The starting design is a 123-residue nanobody that rests its three CDR loops on a largely helical face of a bacterial polymerase nucleotidyl transferase domain-containing protein. Every structure and binding outcome described here comes from computation rather than experiment.

Target sequence: MSSETRRDEVLAILQQFKDRRGERYGITRIGLFGSVARGDSGPDSDIDVVYETDAPNLFRASHMRQELEEWMGCHVDVIRLRARMNPRLKARIQNEARYVT

Starting nanobody: QVQLVETGGGLVQAGGSLRLSCAASGSTSRLLYMGWFRQAPGKEREFVATIFLLGDTSYYADSVKGRFTISRDNGKNMVYLQMHSLKPEDTAIYYCAASNRLGRDWSARPSYWGQGTQVTVSS

Numbering is sequential along each chain and follows no antibody scheme. In CDR1, Arg30 forms a salt bridge with target Glu70 and lies against Trp71, Leu32 meets target Ile13, and Tyr33 hydrogen-bonds to target Glu9. In CDR2, Phe52 and Leu54 together cover target Glu9, Ala12, Ile13 and Gln16, while Tyr59 touches target Thr5 and also hydrogen-bonds to Glu9. In CDR3, Leu102 sits against target Ile13 and Met72, and Arg101, Arg104 and Trp106 reach target Gly73, Pro43 and Met1, respectively.

## Candidate 1: L102Y

If L102Y is applied, predicted binding stays roughly flat. The tyrosine adds contact with target Val10 and a hydrogen bond to Glu9, but loses the backbone bond to Met72, and binder Tyr33 releases Glu9. These changes may cancel out. The starting sequence remains the working design.

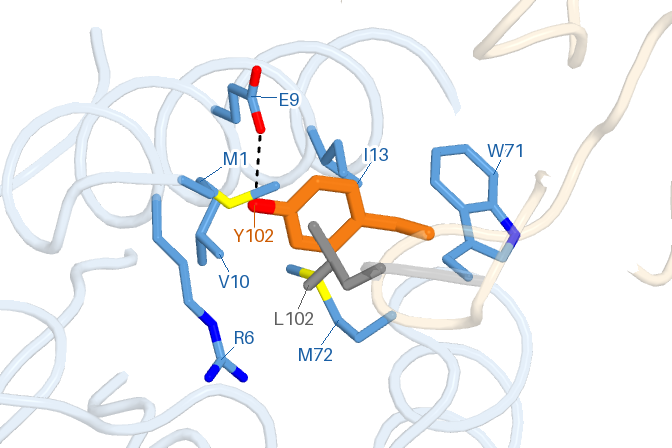
L102Y near target Glu9, Val10, Ile13 and Met72, with the old side chain gray, the new one orange and target residues blue. Dashes in these pictures mark polar contacts in a single prediction; the text goes by what most predictions agree on, which may be fewer bonds.

## Candidate 2: Y59N, N100Y, W106R

The combination of Y59N, N100Y and W106R is a predicted loss for binding and is discarded. Asn59 gives up the tyrosine's hold on target Thr5 and Glu9, plausibly because it is too short. Position 106 loses target Met1, and Tyr100 only grazes target Trp71.

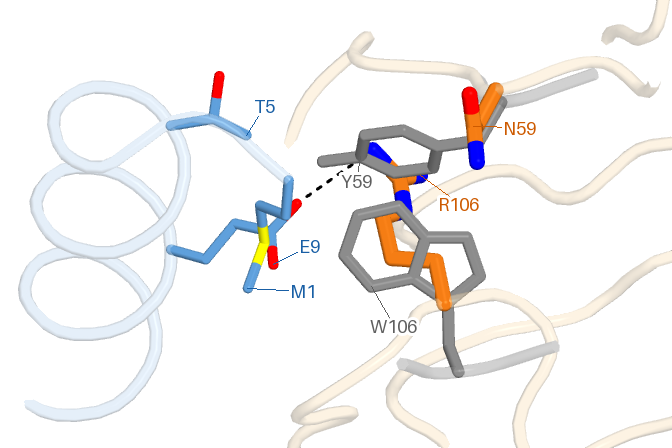
Y59N and W106R with target Met1, Thr5 and Glu9.

## Candidate 3: R30K

Given R30K, binding is expected to be essentially unaltered. Lysine preserves the salt bridge to target Glu70 but no longer rests on Trp71, suggesting that this packing contributes little. Arg30 stays.

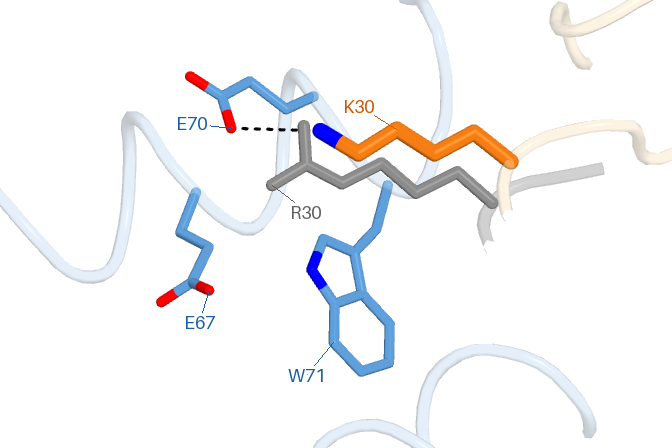
R30K beside target Glu70 and Trp71.

## Candidate 4: T57S

For the T57S variant, modelled binding persists almost unchanged. Threonine brushes target Thr5, and serine, one methyl group smaller, brushes both Thr5 and Glu9. Neither engages firmly, and Thr57 is retained.

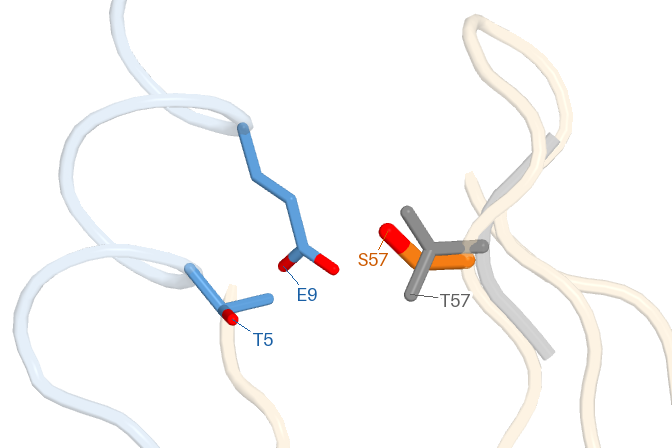
T57S near target Thr5 and Glu9.

## Candidate 5: N100Y, W106S

If N100Y and W106S are applied, predicted binding goes down, and neither is kept. Previously, Asn100 skimmed target Trp71 and Gly73 while Trp106 lay on target Met1. The variant cannot be placed reliably, so its contacts offer no explanation.

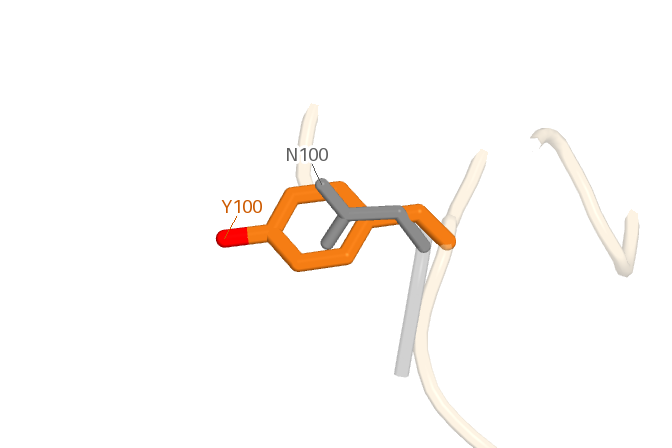
N100Y, with no target residue near enough to draw.

## Candidate 6: G55L

G55L is a predicted gain for binding. Glycine made no lasting contact, whereas leucine reaches target Asp8 and Ala12, although binder Phe52 loses Ala12. The benefit probably comes from covering more of the helix with a nonpolar side chain. Leu55 enters the working design.

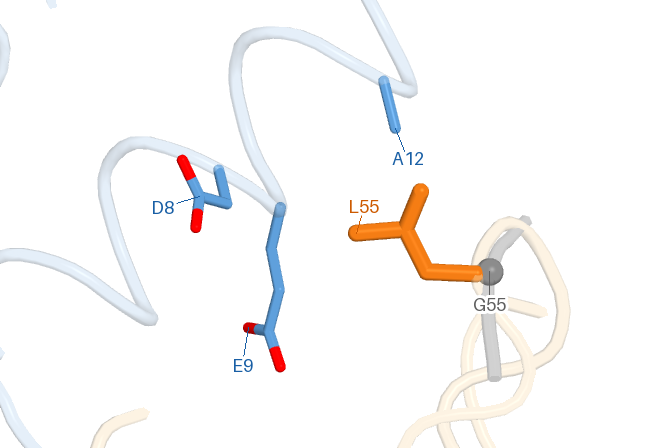
G55L beside target Asp8, Glu9 and Ala12.

## Candidate 7: D56G, L102R, S111H

Given D56G, L102R and S111H, binding is expected to improve, and all three are carried forward. Arg102 keeps target Ile13 and Met72, adds Val10, and hydrogen-bonds to the backbones of Trp71 and Met72, despite the like charge of nearby target Arg6. Elsewhere, the backbone of binder Ser29 bonds to target Arg20, and Phe52 regains target Ala12. Positions 56 and 111 make no stable contact, so L102R is the likeliest contributor, though it is not isolated here.

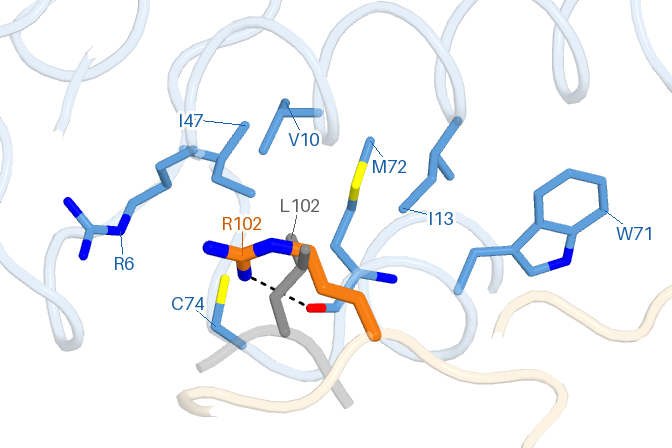
L102R among target Arg6, Val10, Ile13, Trp71 and Met72.

## Candidate 8: F52M, L54Y, R101H

For the variant with F52M, L54Y and R101H, predicted binding deteriorates sharply, and the set is rejected. Phe52 and Leu54 had covered the target helix from Glu9 to Gln16, and Arg101 had touched target Gly73. Reshaping CDR2 may spoil that fit, but no dependable binding geometry emerges to show it.

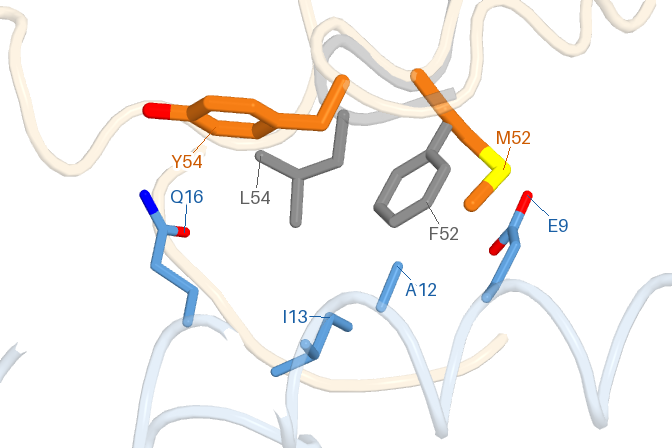
L54Y and F52M laid onto the earlier design's pose, with target Glu9, Ala12, Ile13 and Gln16.

## Candidate 9: S29D, W106P

If S29D and W106P are applied, predicted binding goes up. Asp29 keeps the backbone hydrogen bond to target Arg20 and adds a salt bridge through its carboxylate. Pro106 rests on target Met1, which Trp106 no longer held steadily in the working design. Either mutation could be responsible, and both are adopted.

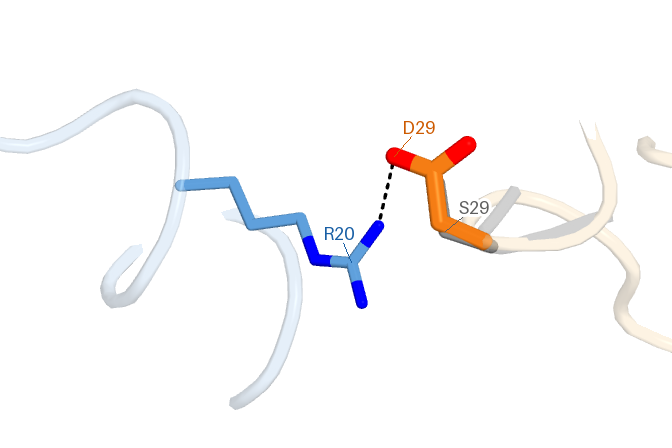
S29D beside target Arg20.

## Candidate 10: R109V

R109V is computed to be about binding-neutral. Neither side chain engages the target consistently, which may explain why removing the charge matters little. Arg109 stays.

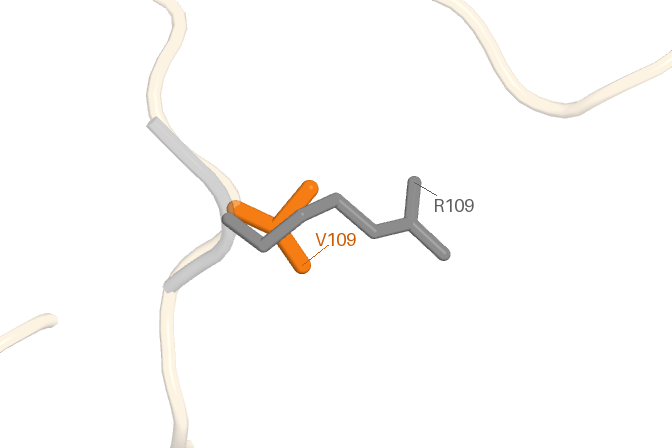
R109V, with no target residue close enough to show.

## Candidate 11: L54I, Y59V

Given L54I and Y59V, binding is expected to be diminished, and both are dropped. The nanobody docks differently: position 54 moves from target Ala12, Ile13 and Gln16 to Met1, Thr5 and Glu9, while position 59 leaves those last residues for target Trp71. Valine cannot supply the tyrosine's hydrogen bond to Glu9, which may have helped fix the orientation.

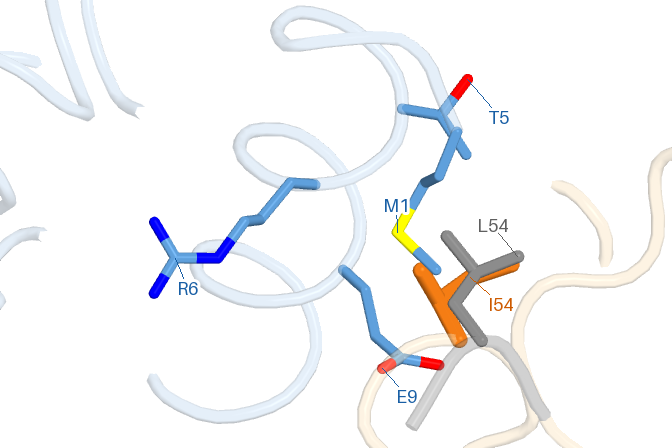
L54I with the old binder laid onto the new pose, near target Met1, Thr5, Arg6 and Glu9.

## Candidate 12: L54P, S58T

For the variant with L54P and S58T, predicted binding remains much the same. Proline only skims target Ala12 and Gln16 and loses Ile13, while position 58 stays out of contact. Binder Arg101 picks up target Trp71, which might compensate. Neither mutation is kept.

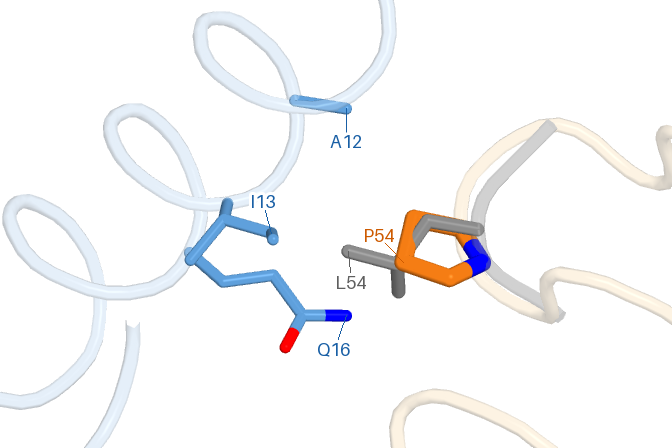
L54P beside target Ala12, Ile13 and Gln16.

## Candidate 13: D105S

If D105S is applied, computed binding stays about level. This CDR3 position has no stable partner on the target as either aspartate or serine, and Asp105 remains.

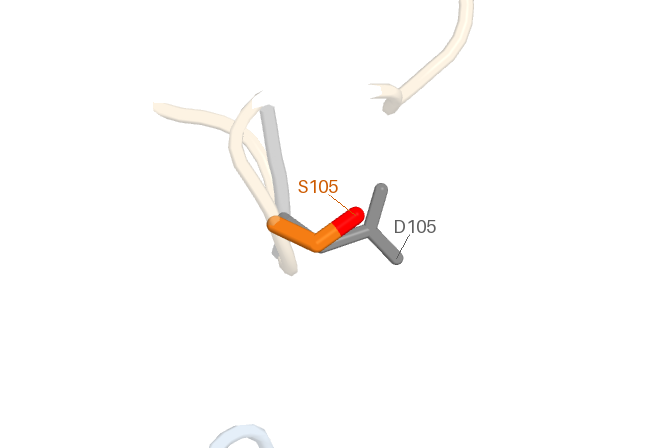
D105S, with no target residue within drawing range.

## Candidate 14: L54P, G103P

L54P with G103P is predicted to be roughly binding-neutral and is not adopted. Pro54 again makes only glancing contact, position 103 has no steady partner, and binder Tyr59 loses target Thr5. With no new contact to compensate this time, the packing of Leu54 appears dispensable.

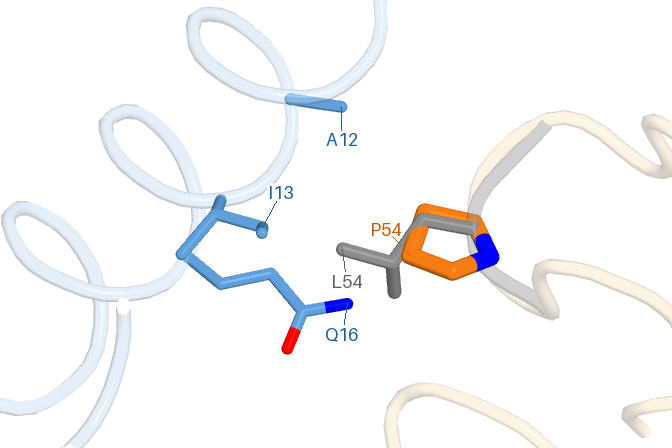
L54P in this candidate, with target Ala12, Ile13 and Gln16.

## Candidate 15: Y33N, R102N

Given Y33N and R102N, binding is expected to be greatly diminished, and the pair is discarded. The short, polar asparagines probably cannot replace Tyr33 at target Glu9 or Arg102 across target Val10, Ile13 and Met72. The modelled complex is too uncertain to confirm this or to apportion the loss.

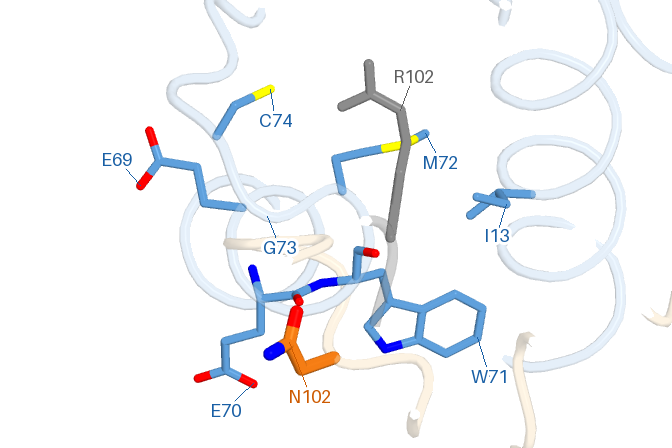
R102N laid onto the earlier design's pose, near target Ile13, Trp71, Met72 and Gly73.

## Candidate 16: R102K

For the R102K variant, predicted binding deteriorates, so Arg102 stays. Lysine retains the packing on target Val10, Ile13 and Met72 and even forms a salt bridge with Glu9. It lacks arginine's hydrogen bond to the Met72 backbone, although binder Gly103 now bonds there, and binder Tyr59 loses target Thr5. These mixed contacts do not settle the cause, but arginine's shape and hydrogen bonding seem to matter beyond its charge.

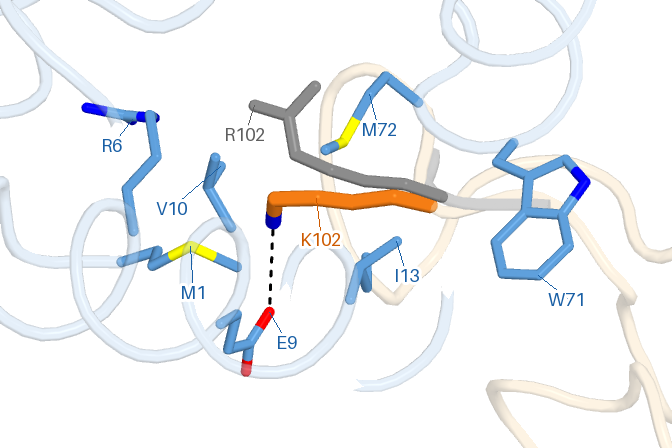
R102K among target Glu9, Val10, Ile13, Trp71 and Met72.

## Candidate 17: L32S, T57Y, Y59K

If L32S, T57Y and Y59K are applied, predicted binding falls steeply, and none is retained. The mutations remove the leucine on target Ile13 and the tyrosine bonded to target Glu9, while adding bulk near target Thr5. Any of these could contribute, and the variant has no reliable placement to examine.

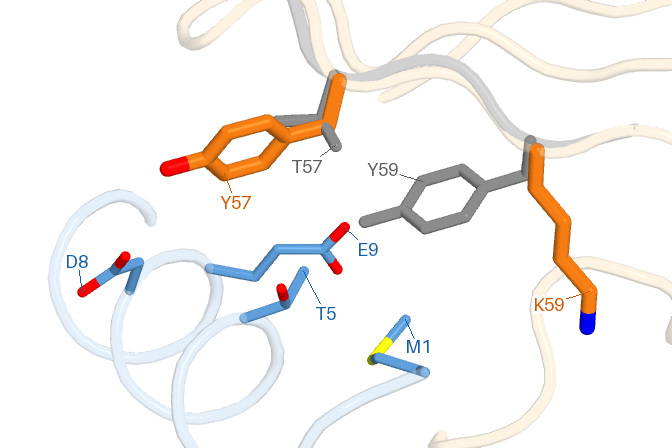
Y59K and T57Y laid onto the earlier design's pose, with target Met1, Thr5, Asp8 and Glu9.

## Candidate 18: Y59R, R102I

Y59R with R102I is a predicted loss for binding and is set aside. Arg59 keeps target Met1 but loses Thr5 and the hydrogen bond to Glu9. Ile102 still covers target Val10, Ile13 and Met72 but lacks the backbone bond to Trp71. Binder Asp29 also separates from target Arg20, so the cost may be spread across the interface.

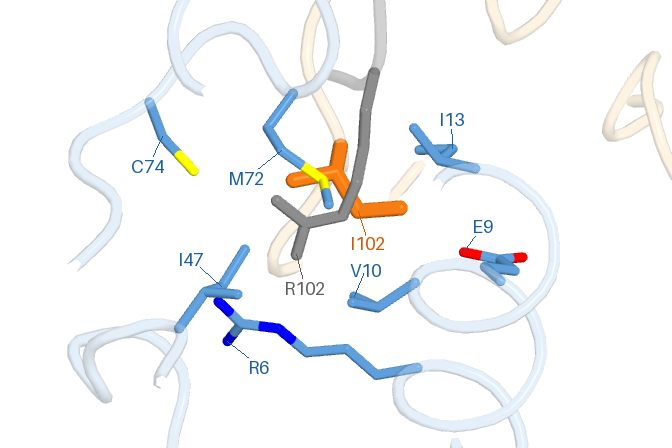
R102I among target Glu9, Val10, Ile13 and Met72.

## The resulting design

The best design overall is candidate 9, which carries S29D, G55L, D56G, L102R, W106P and S111H. It is predicted to bind far better than the starting nanobody, and its interface is modelled with confidence.

Final sequence: QVQLVETGGGLVQAGGSLRLSCAASGSTDRLLYMGWFRQAPGKEREFVATIFLLLGTSYYADSVKGRFTISRDNGKNMVYLQMHSLKPEDTAIYYCAASNRRGRDPSARPHYWGQGTQVTVSS

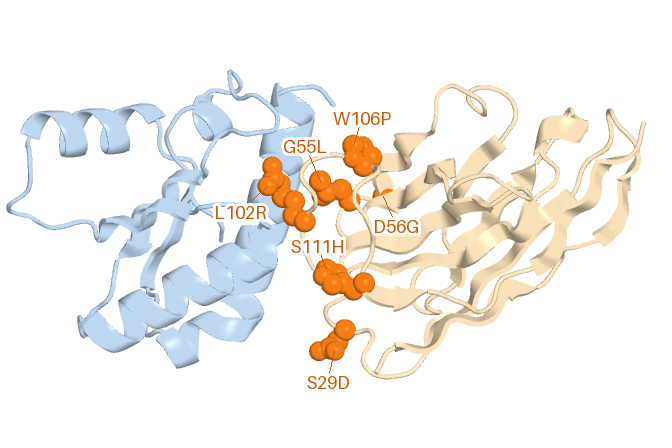
The whole final complex, with the target pale blue, the binder pale orange and side chains that differ from the start as orange spheres.

## What the predictions favor

The predictions favor a binder that covers the target helix from Asp8 to Gln16 with nonpolar side chains at positions 32, 52, 54 and 55, and offers target Glu9 hydrogen bonds from Tyr33 and Tyr59. Leucine at 55 is the only gain shown by a single mutation, while position 54 tolerates proline.

At binder position 102, they favor arginine, which lies across target Val10, Ile13 and Met72 while bonding to the target backbone. At the edges, they favor an acidic residue at 29 facing target Arg20 together with proline at 106 against target Met1. Conservative changes at binder positions 30 and 57, or removal of charge at 105 and 109, make little computed difference.

The predictions argue against lysine at 102 and against replacing Tyr59: every candidate lacking that tyrosine fares worse, although each also carries other mutations. The same caveat applies to introducing tyrosine at 100. The largest predicted losses come from combinations that replace Leu32, Tyr33 or Phe52, so these nonpolar and aromatic side chains are best preserved.